Mutations in a minibinder against a bacterial thioesterase family protein

The target was a bacterial thioesterase family protein, possibly a single domain of it, with this sequence: MAVKKIKETIEFQVEFYDVDSMQVAWHGNYVKFMEVARCALLRKIGYDYNEMTRSGYIWPVVDLHIKYIRPMIFMQRIRAEVTLVEYEVCMKLSYKFMDAETGAVLTKAESTQMAVDMKTKDSLWACPTCFVDKVRAFLANDKVV

The starting design was a 63-residue minibinder: DLAYKIEVADESMRLLKKNGYFFYPKKSDDENVMYINVYSDSVEGKLRLRFEDGKVYYEFIPQ

The site on the target comprised the strand residues V62, D63, E86, T112 and M114, together with the loop segments E88 to C90 and K121 to A126. The binder faced it with helix 1, strands 1 and 2, and the loop between those strands. All structures and outcomes described here were computed from predicted interfaces, and none was measured. Each step was made on, and compared with, the best design up to that point, called the reference.

Step 1. Mutating A to I at position 9 and R to F at position 14, both in helix 1, decreased predicted affinity sharply. In the reference, the small A9 lay against target W125, and R14 formed a salt bridge with target D122. The variant could not be placed reliably on the target. Isoleucine may have crowded the tryptophan, and phenylalanine cannot form a salt bridge, but the two effects were not separated.

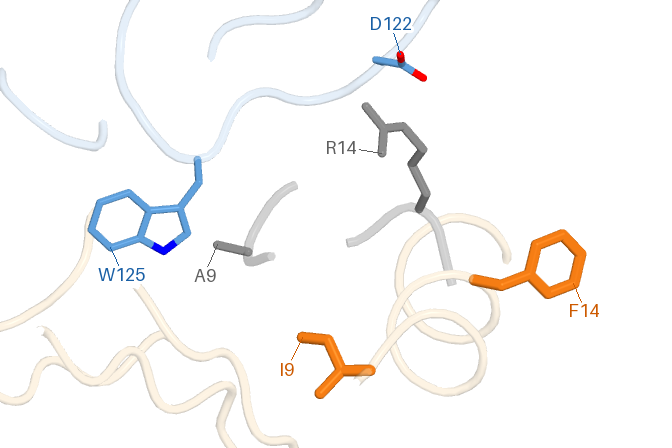
A to I at position 9 and R to F at position 14, overlaid on the reference pose, with old side chains in gray, new ones in orange, and target D122 and W125 in blue. Only one of the repeated predictions is pictured each time, with dashes for its possible hydrogen bonds; the text counts only contacts that most of the models share.

Step 2. The mutation of A to E at position 3, early in helix 1, caused a large decrease in predicted affinity. A3 had no consistent contact with the target, and the variant's binding position was uncertain, so the contacts did not explain the loss.

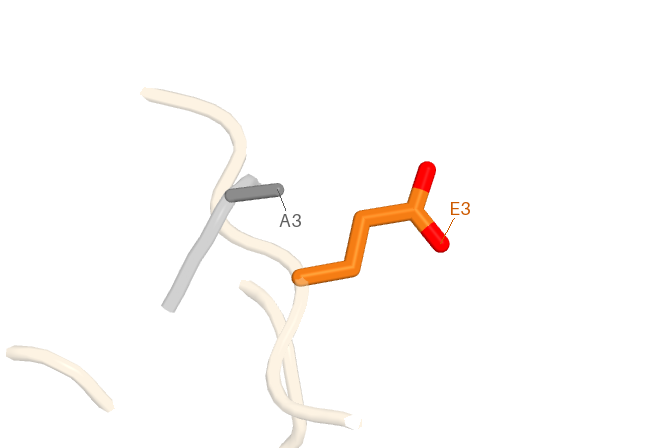
A to E at position 3, overlaid on the reference pose, with no target residue near enough to be drawn.

Step 3. With F to S at position 23, in strand 1, predicted affinity decreased steeply. The phenylalanine ring had covered target M114 and S123, and no dependable model of the complex emerged without it. Serine was probably too small and polar to bury the methionine side chain.

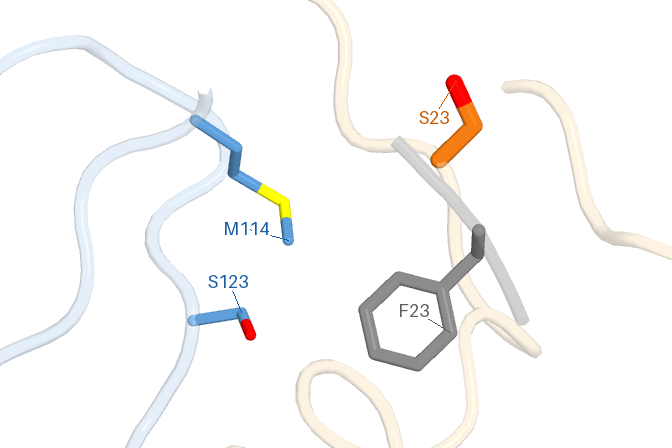
F to S at position 23, overlaid on the reference pose beside target M114 and S123.

Step 4. Changing D to N at position 10, in helix 1, increased predicted affinity. Both residues hydrogen-bonded to the backbone of target W125, while binder I36 lost its contact with that tryptophan. The neutral amide may have kept the hydrogen bond at a lower cost of shedding water, or eased repulsion from target D122. This variant became the reference, and N10 was carried forward.

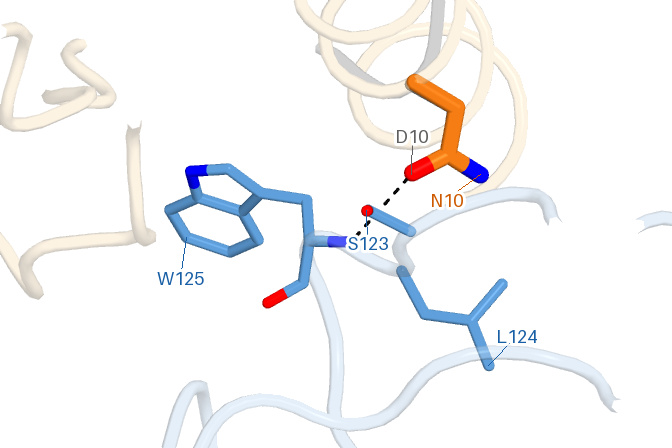
D to N at position 10, with target S123, L124 and W125.

Step 5. The mutation of M to T at position 34, in strand 2, decreased predicted affinity. Threonine still touched target W125, and binder I36 regained contact with it. A short, partly polar side chain that branches next to the backbone plausibly covered the indole ring less well than flexible methionine.

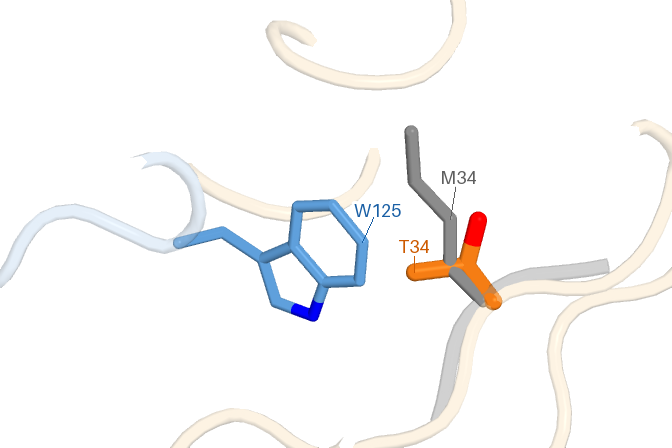
M to T at position 34, with target W125.

Step 6. Combining M to L at position 13, in helix 1, with F to L at position 23 decreased predicted affinity markedly. L13 kept the contacts of methionine with target S123, L124 and W125. L23 only grazed target V62 and M114, whereas phenylalanine had rested against M114 and S123. Binder Y39 also lost its hydrogen bond to the backbone of target V62, and new contacts from binder K17 to target S123 and binder K27 to target V89 did not compensate. Looser packing at position 23 would agree with step 3, although L13 may have contributed.

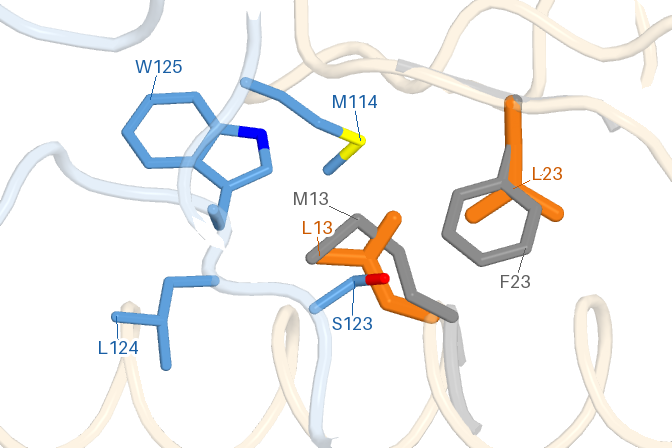
M to L at position 13 and F to L at position 23, with target M114, S123, L124 and W125.

Step 7. Pairing F to Y at position 23 with M to F at position 34 left predicted affinity about the same. Y23 preserved the packing against target M114 and S123 and added a hydrogen bond to S123. F34 remained on target W125, and binder K27 reached target E86. Keeping an aromatic ring at position 23 appeared to be tolerated, but the pair offered no net benefit and was not retained.

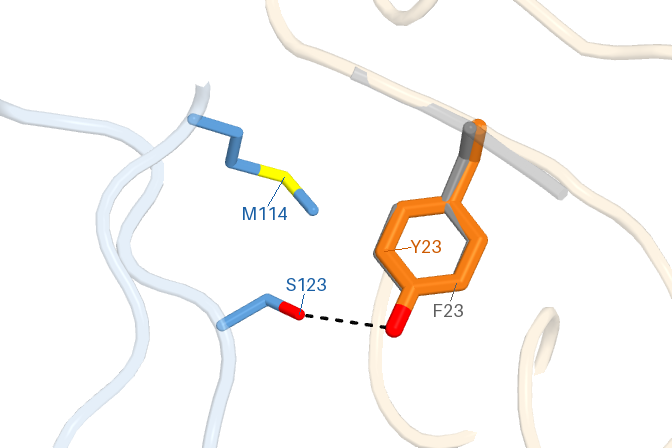
F to Y at position 23, with target M114 and S123.

Step 8. When I to Q at position 6, in helix 1, was combined with M to I at position 34, predicted affinity decreased. Q6 still met target A126, I34 still met target W125, and binder K27 gained contact with target E86. Polar glutamine may have been a poor partner for the alanine methyl group, or isoleucine, branched like threonine, may have fitted the tryptophan less well. Neither mutation was tested alone.

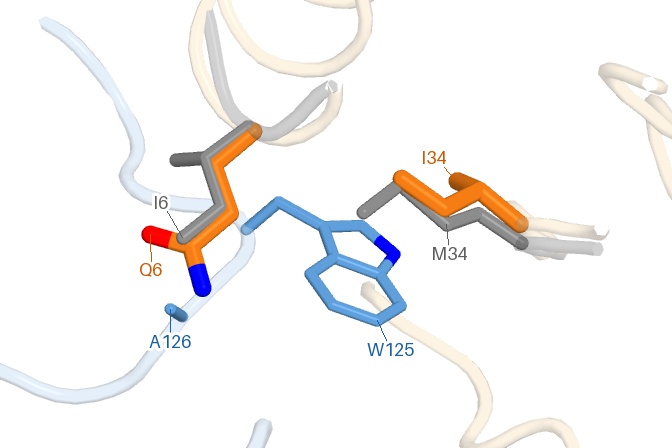
I to Q at position 6 and M to I at position 34, with target W125 and A126.

Step 9. Mutating K to I at position 26, in strand 1, led to a decrease in predicted affinity. Both side chains made only marginal contact with target V89 and W125, suggesting an indirect effect. Binder I6 and I36 gained contact with target W125, as did binder K27 with target E86. However, binder R14 no longer packed against target D122, and the backbone of binder Y35 lost its hydrogen bond to target W125. These losses may have outweighed the gains.

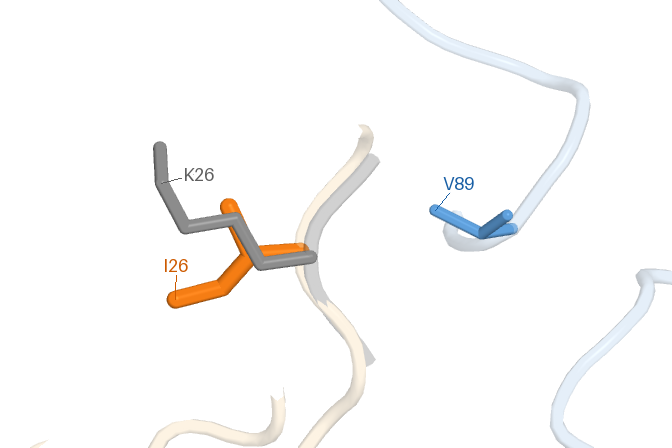
K to I at position 26, with target V89.

Step 10. Together, R to M at position 14 and P to L at position 25, in strand 1, produced a large decrease in predicted affinity. R14 had paired with target D122, and P25 had nestled among target V89, M114 and W125. The variant had no reliable binding geometry. Removal of the positive charge, a poor fit of leucine in the space held by proline, or both could have been responsible.

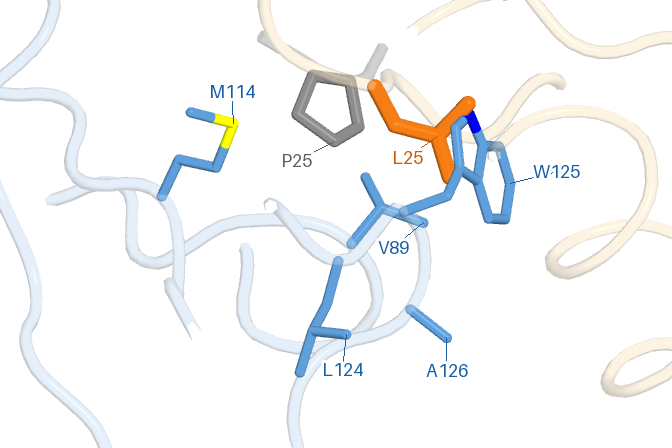
P to L at position 25, overlaid on the reference pose among target V89, M114, L124, W125 and A126.

Step 11. The single mutation of P to M at position 25 decreased predicted affinity sharply. The complex could not be modelled with confidence, so replacing the proline was enough to unsettle the prediction. Its compact ring probably suited the hydrophobic space between target V89, M114 and W125, and its restricted backbone may have helped to position binder F23 and Y24.

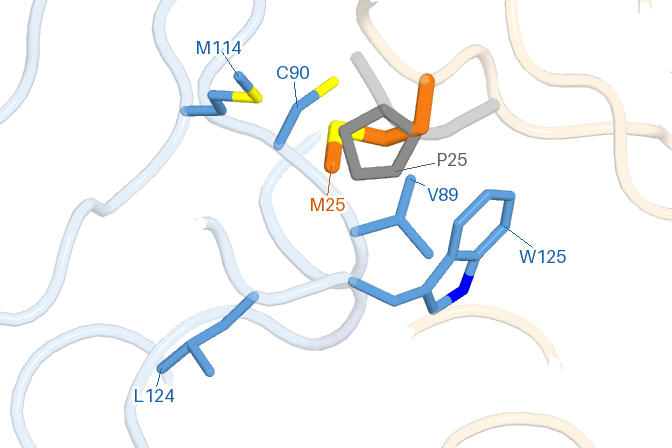
P to M at position 25, with target V89, C90, M114, L124 and W125.

Step 12. After Y to F at position 35, in strand 2, predicted affinity was essentially unchanged. This residue hydrogen-bonded to target W125 through its own backbone, and the bond survived removal of the side-chain hydroxyl. The reference kept Y35.

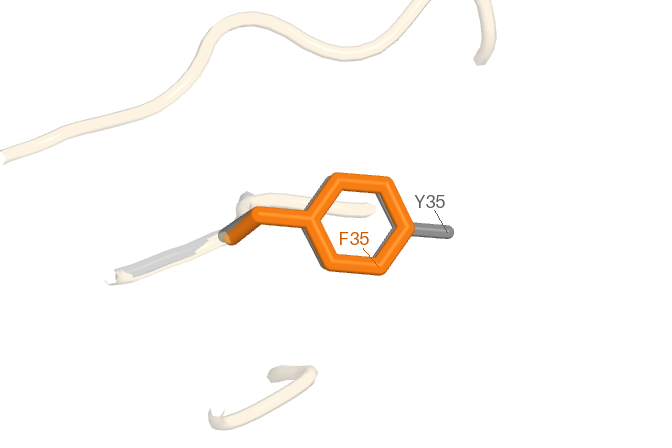
Y to F at position 35, with no target residue near enough to be drawn.

Step 13. Changing R to Y at position 14 decreased predicted affinity. Arginine had both packed against target D122 and formed a salt bridge with it, whereas tyrosine only brushed it. The acidic residue seemed to favor a long, positively charged partner, consistent with the losses in steps 1 and 10, where phenylalanine or methionine at this position accompanied other mutations.

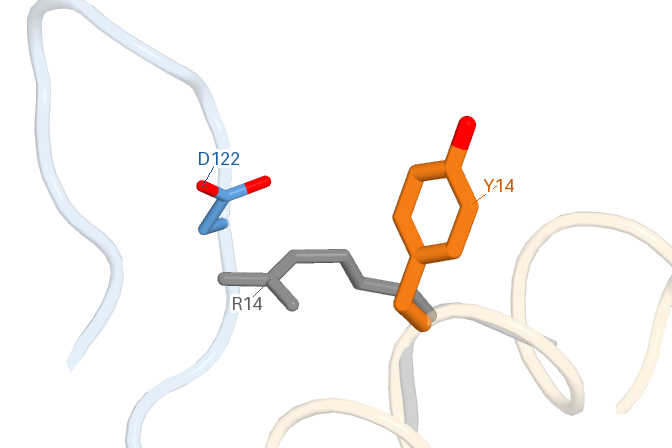
R to Y at position 14, with target D122.

Step 14. The mutation of Y to W at position 39, in strand 2, made no appreciable difference to predicted affinity. The hydrogen bond from tyrosine to the backbone of target V62 gave way to a glancing contact, while binder K27 gained packing against target E86 and V89. Either these changes offset each other or the hydrogen bond contributed little. W39 was not kept.

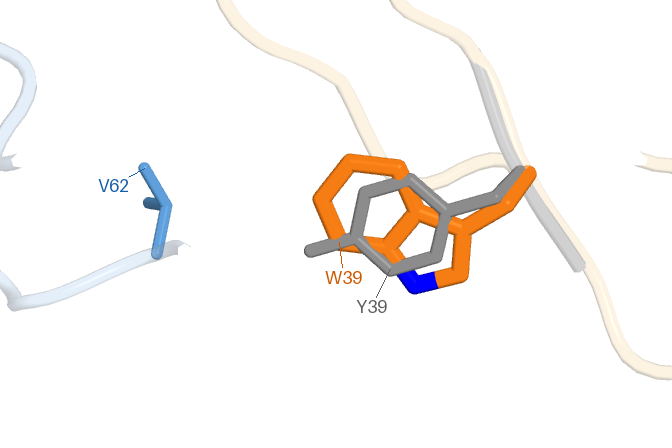
Y to W at position 39, with target V62.

Step 15. With Y to M at position 39, predicted affinity stayed roughly level. Methionine made no persistent contact with the target, and nothing was gained elsewhere. This suggested that the hydrogen bond to target V62 was dispensable, perhaps because water could satisfy that backbone equally well. The reference was unchanged.

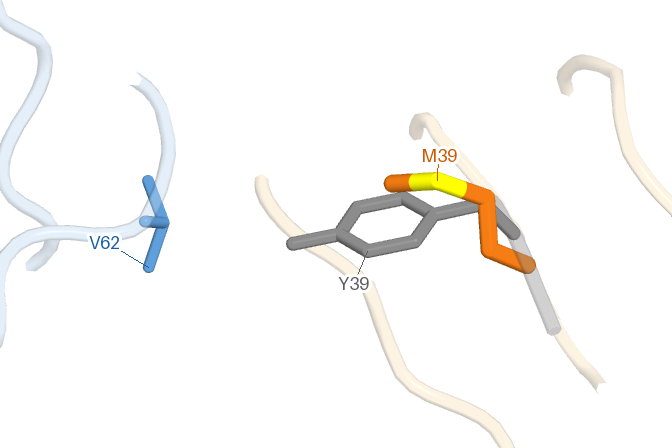
Y to M at position 39, with target V62.

Step 16. Introducing K to R at position 27, in the loop, along with M to F at position 34 left predicted affinity about where it was. R27 maintained the salt bridge with target E88 and also lay against target E86. F34 stayed on target W125, joined by binder I36, while binder Y39 lost its hydrogen bond to target V62. The mutations may have been individually neutral or may have cancelled, and neither was carried forward.

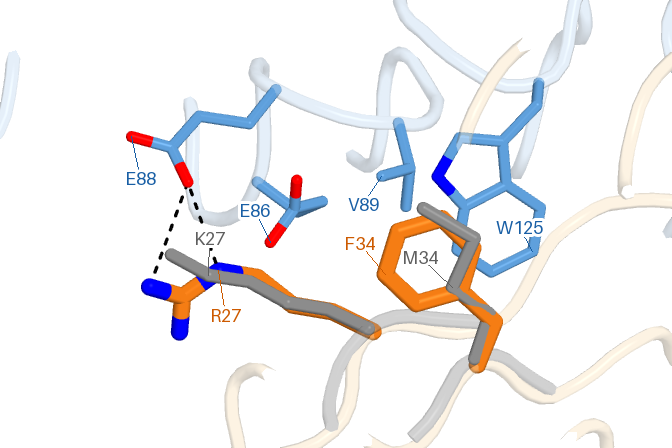
K to R at position 27 and M to F at position 34, with target E86, E88, V89 and W125.

Step 17. When M to L at position 34 was combined with Y to L at position 35, predicted affinity increased. L34 packed against target W125, the backbone of L35 kept the hydrogen bond to it, and binder I36 returned to contact with it. Strand 2 may have fitted more closely around the tryptophan, although the I36 contact had also appeared in variants that did not improve. The gain could not be assigned to either leucine, and both entered the reference.

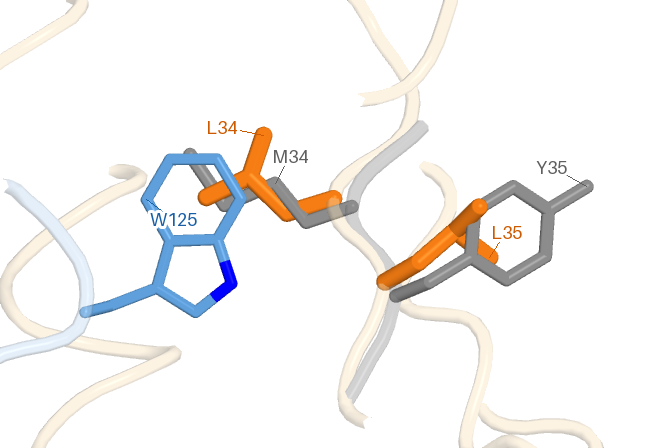
M to L at position 34 and Y to L at position 35, with target W125.

Step 18. Made alone on this reference, K to R at position 27 decreased predicted affinity. Lysine had formed a salt bridge with target E88, and arginine bridged to both E86 and E88, so the contacts did not account for the decline. An added ion pair was evidently no guarantee of tighter predicted binding, and K27 was retained.

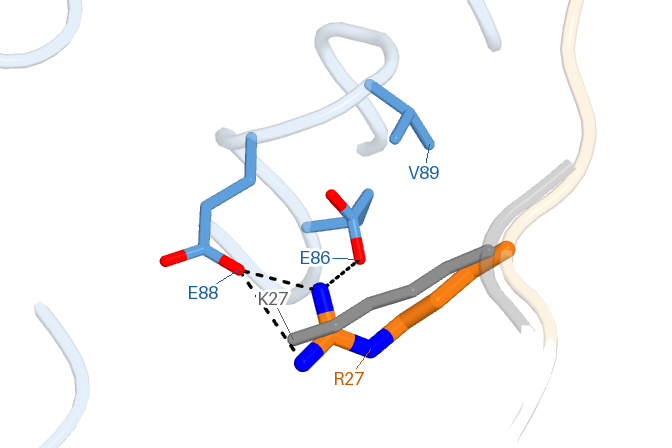
K to R at position 27, with target E86, E88 and V89.

The best design overall came from step 17 and carried D to N at position 10, M to L at position 34 and Y to L at position 35. Its interface was modelled with confidence, and its predicted affinity showed a large increase over the starting design. Its sequence was: DLAYKIEVANESMRLLKKNGYFFYPKKSDDENVLLINVYSDSVEGKLRLRFEDGKVYYEFIPQ

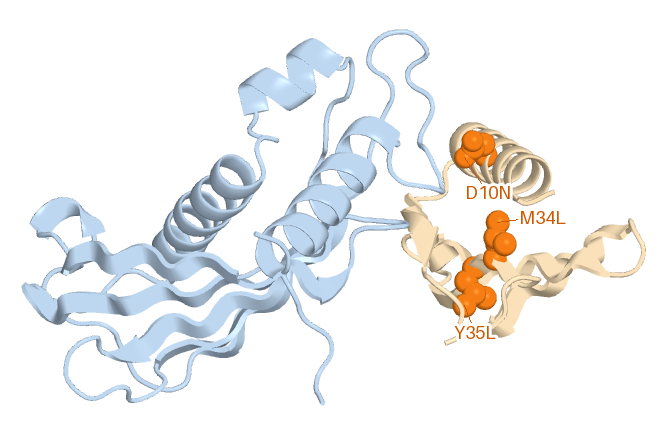
The final complex, with the target in pale blue, the binder in pale orange, and the side chains that differ from the start as orange spheres.

Taken together, the predictions favored a binder that surrounded target W125 with nonpolar side chains, here A9, M13, P25, L34 and I36, and hydrogen-bonded to it through N10 and the backbone of position 35. A neutral amide was preferred to an acid at position 10, and leucines were favored as a pair at positions 34 and 35. Over target M114, the preferred residues were an aromatic at position 23 and proline at position 25. Positive charges complemented the acidic loop residues, with binder R14 facing target D122 and binder K27 facing target E88. Binder Y24, which contacted target V62, D63, T112 and M114, and binder K17, which bonded to the backbone of target K121, were never varied, while position 39 tolerated substitution.

The predictions disfavored serine at position 23, methionine at 25, threonine at 34, tyrosine at 14 and, on its own, arginine at 27. Glutamine at position 6, isoleucine at 9, and leucine at 13, 23 or 25 were suspect, but appeared only in paired mutations. Glutamate at position 3 and isoleucine at 26 also decreased predicted affinity, so positions with little target contact were not necessarily free to change.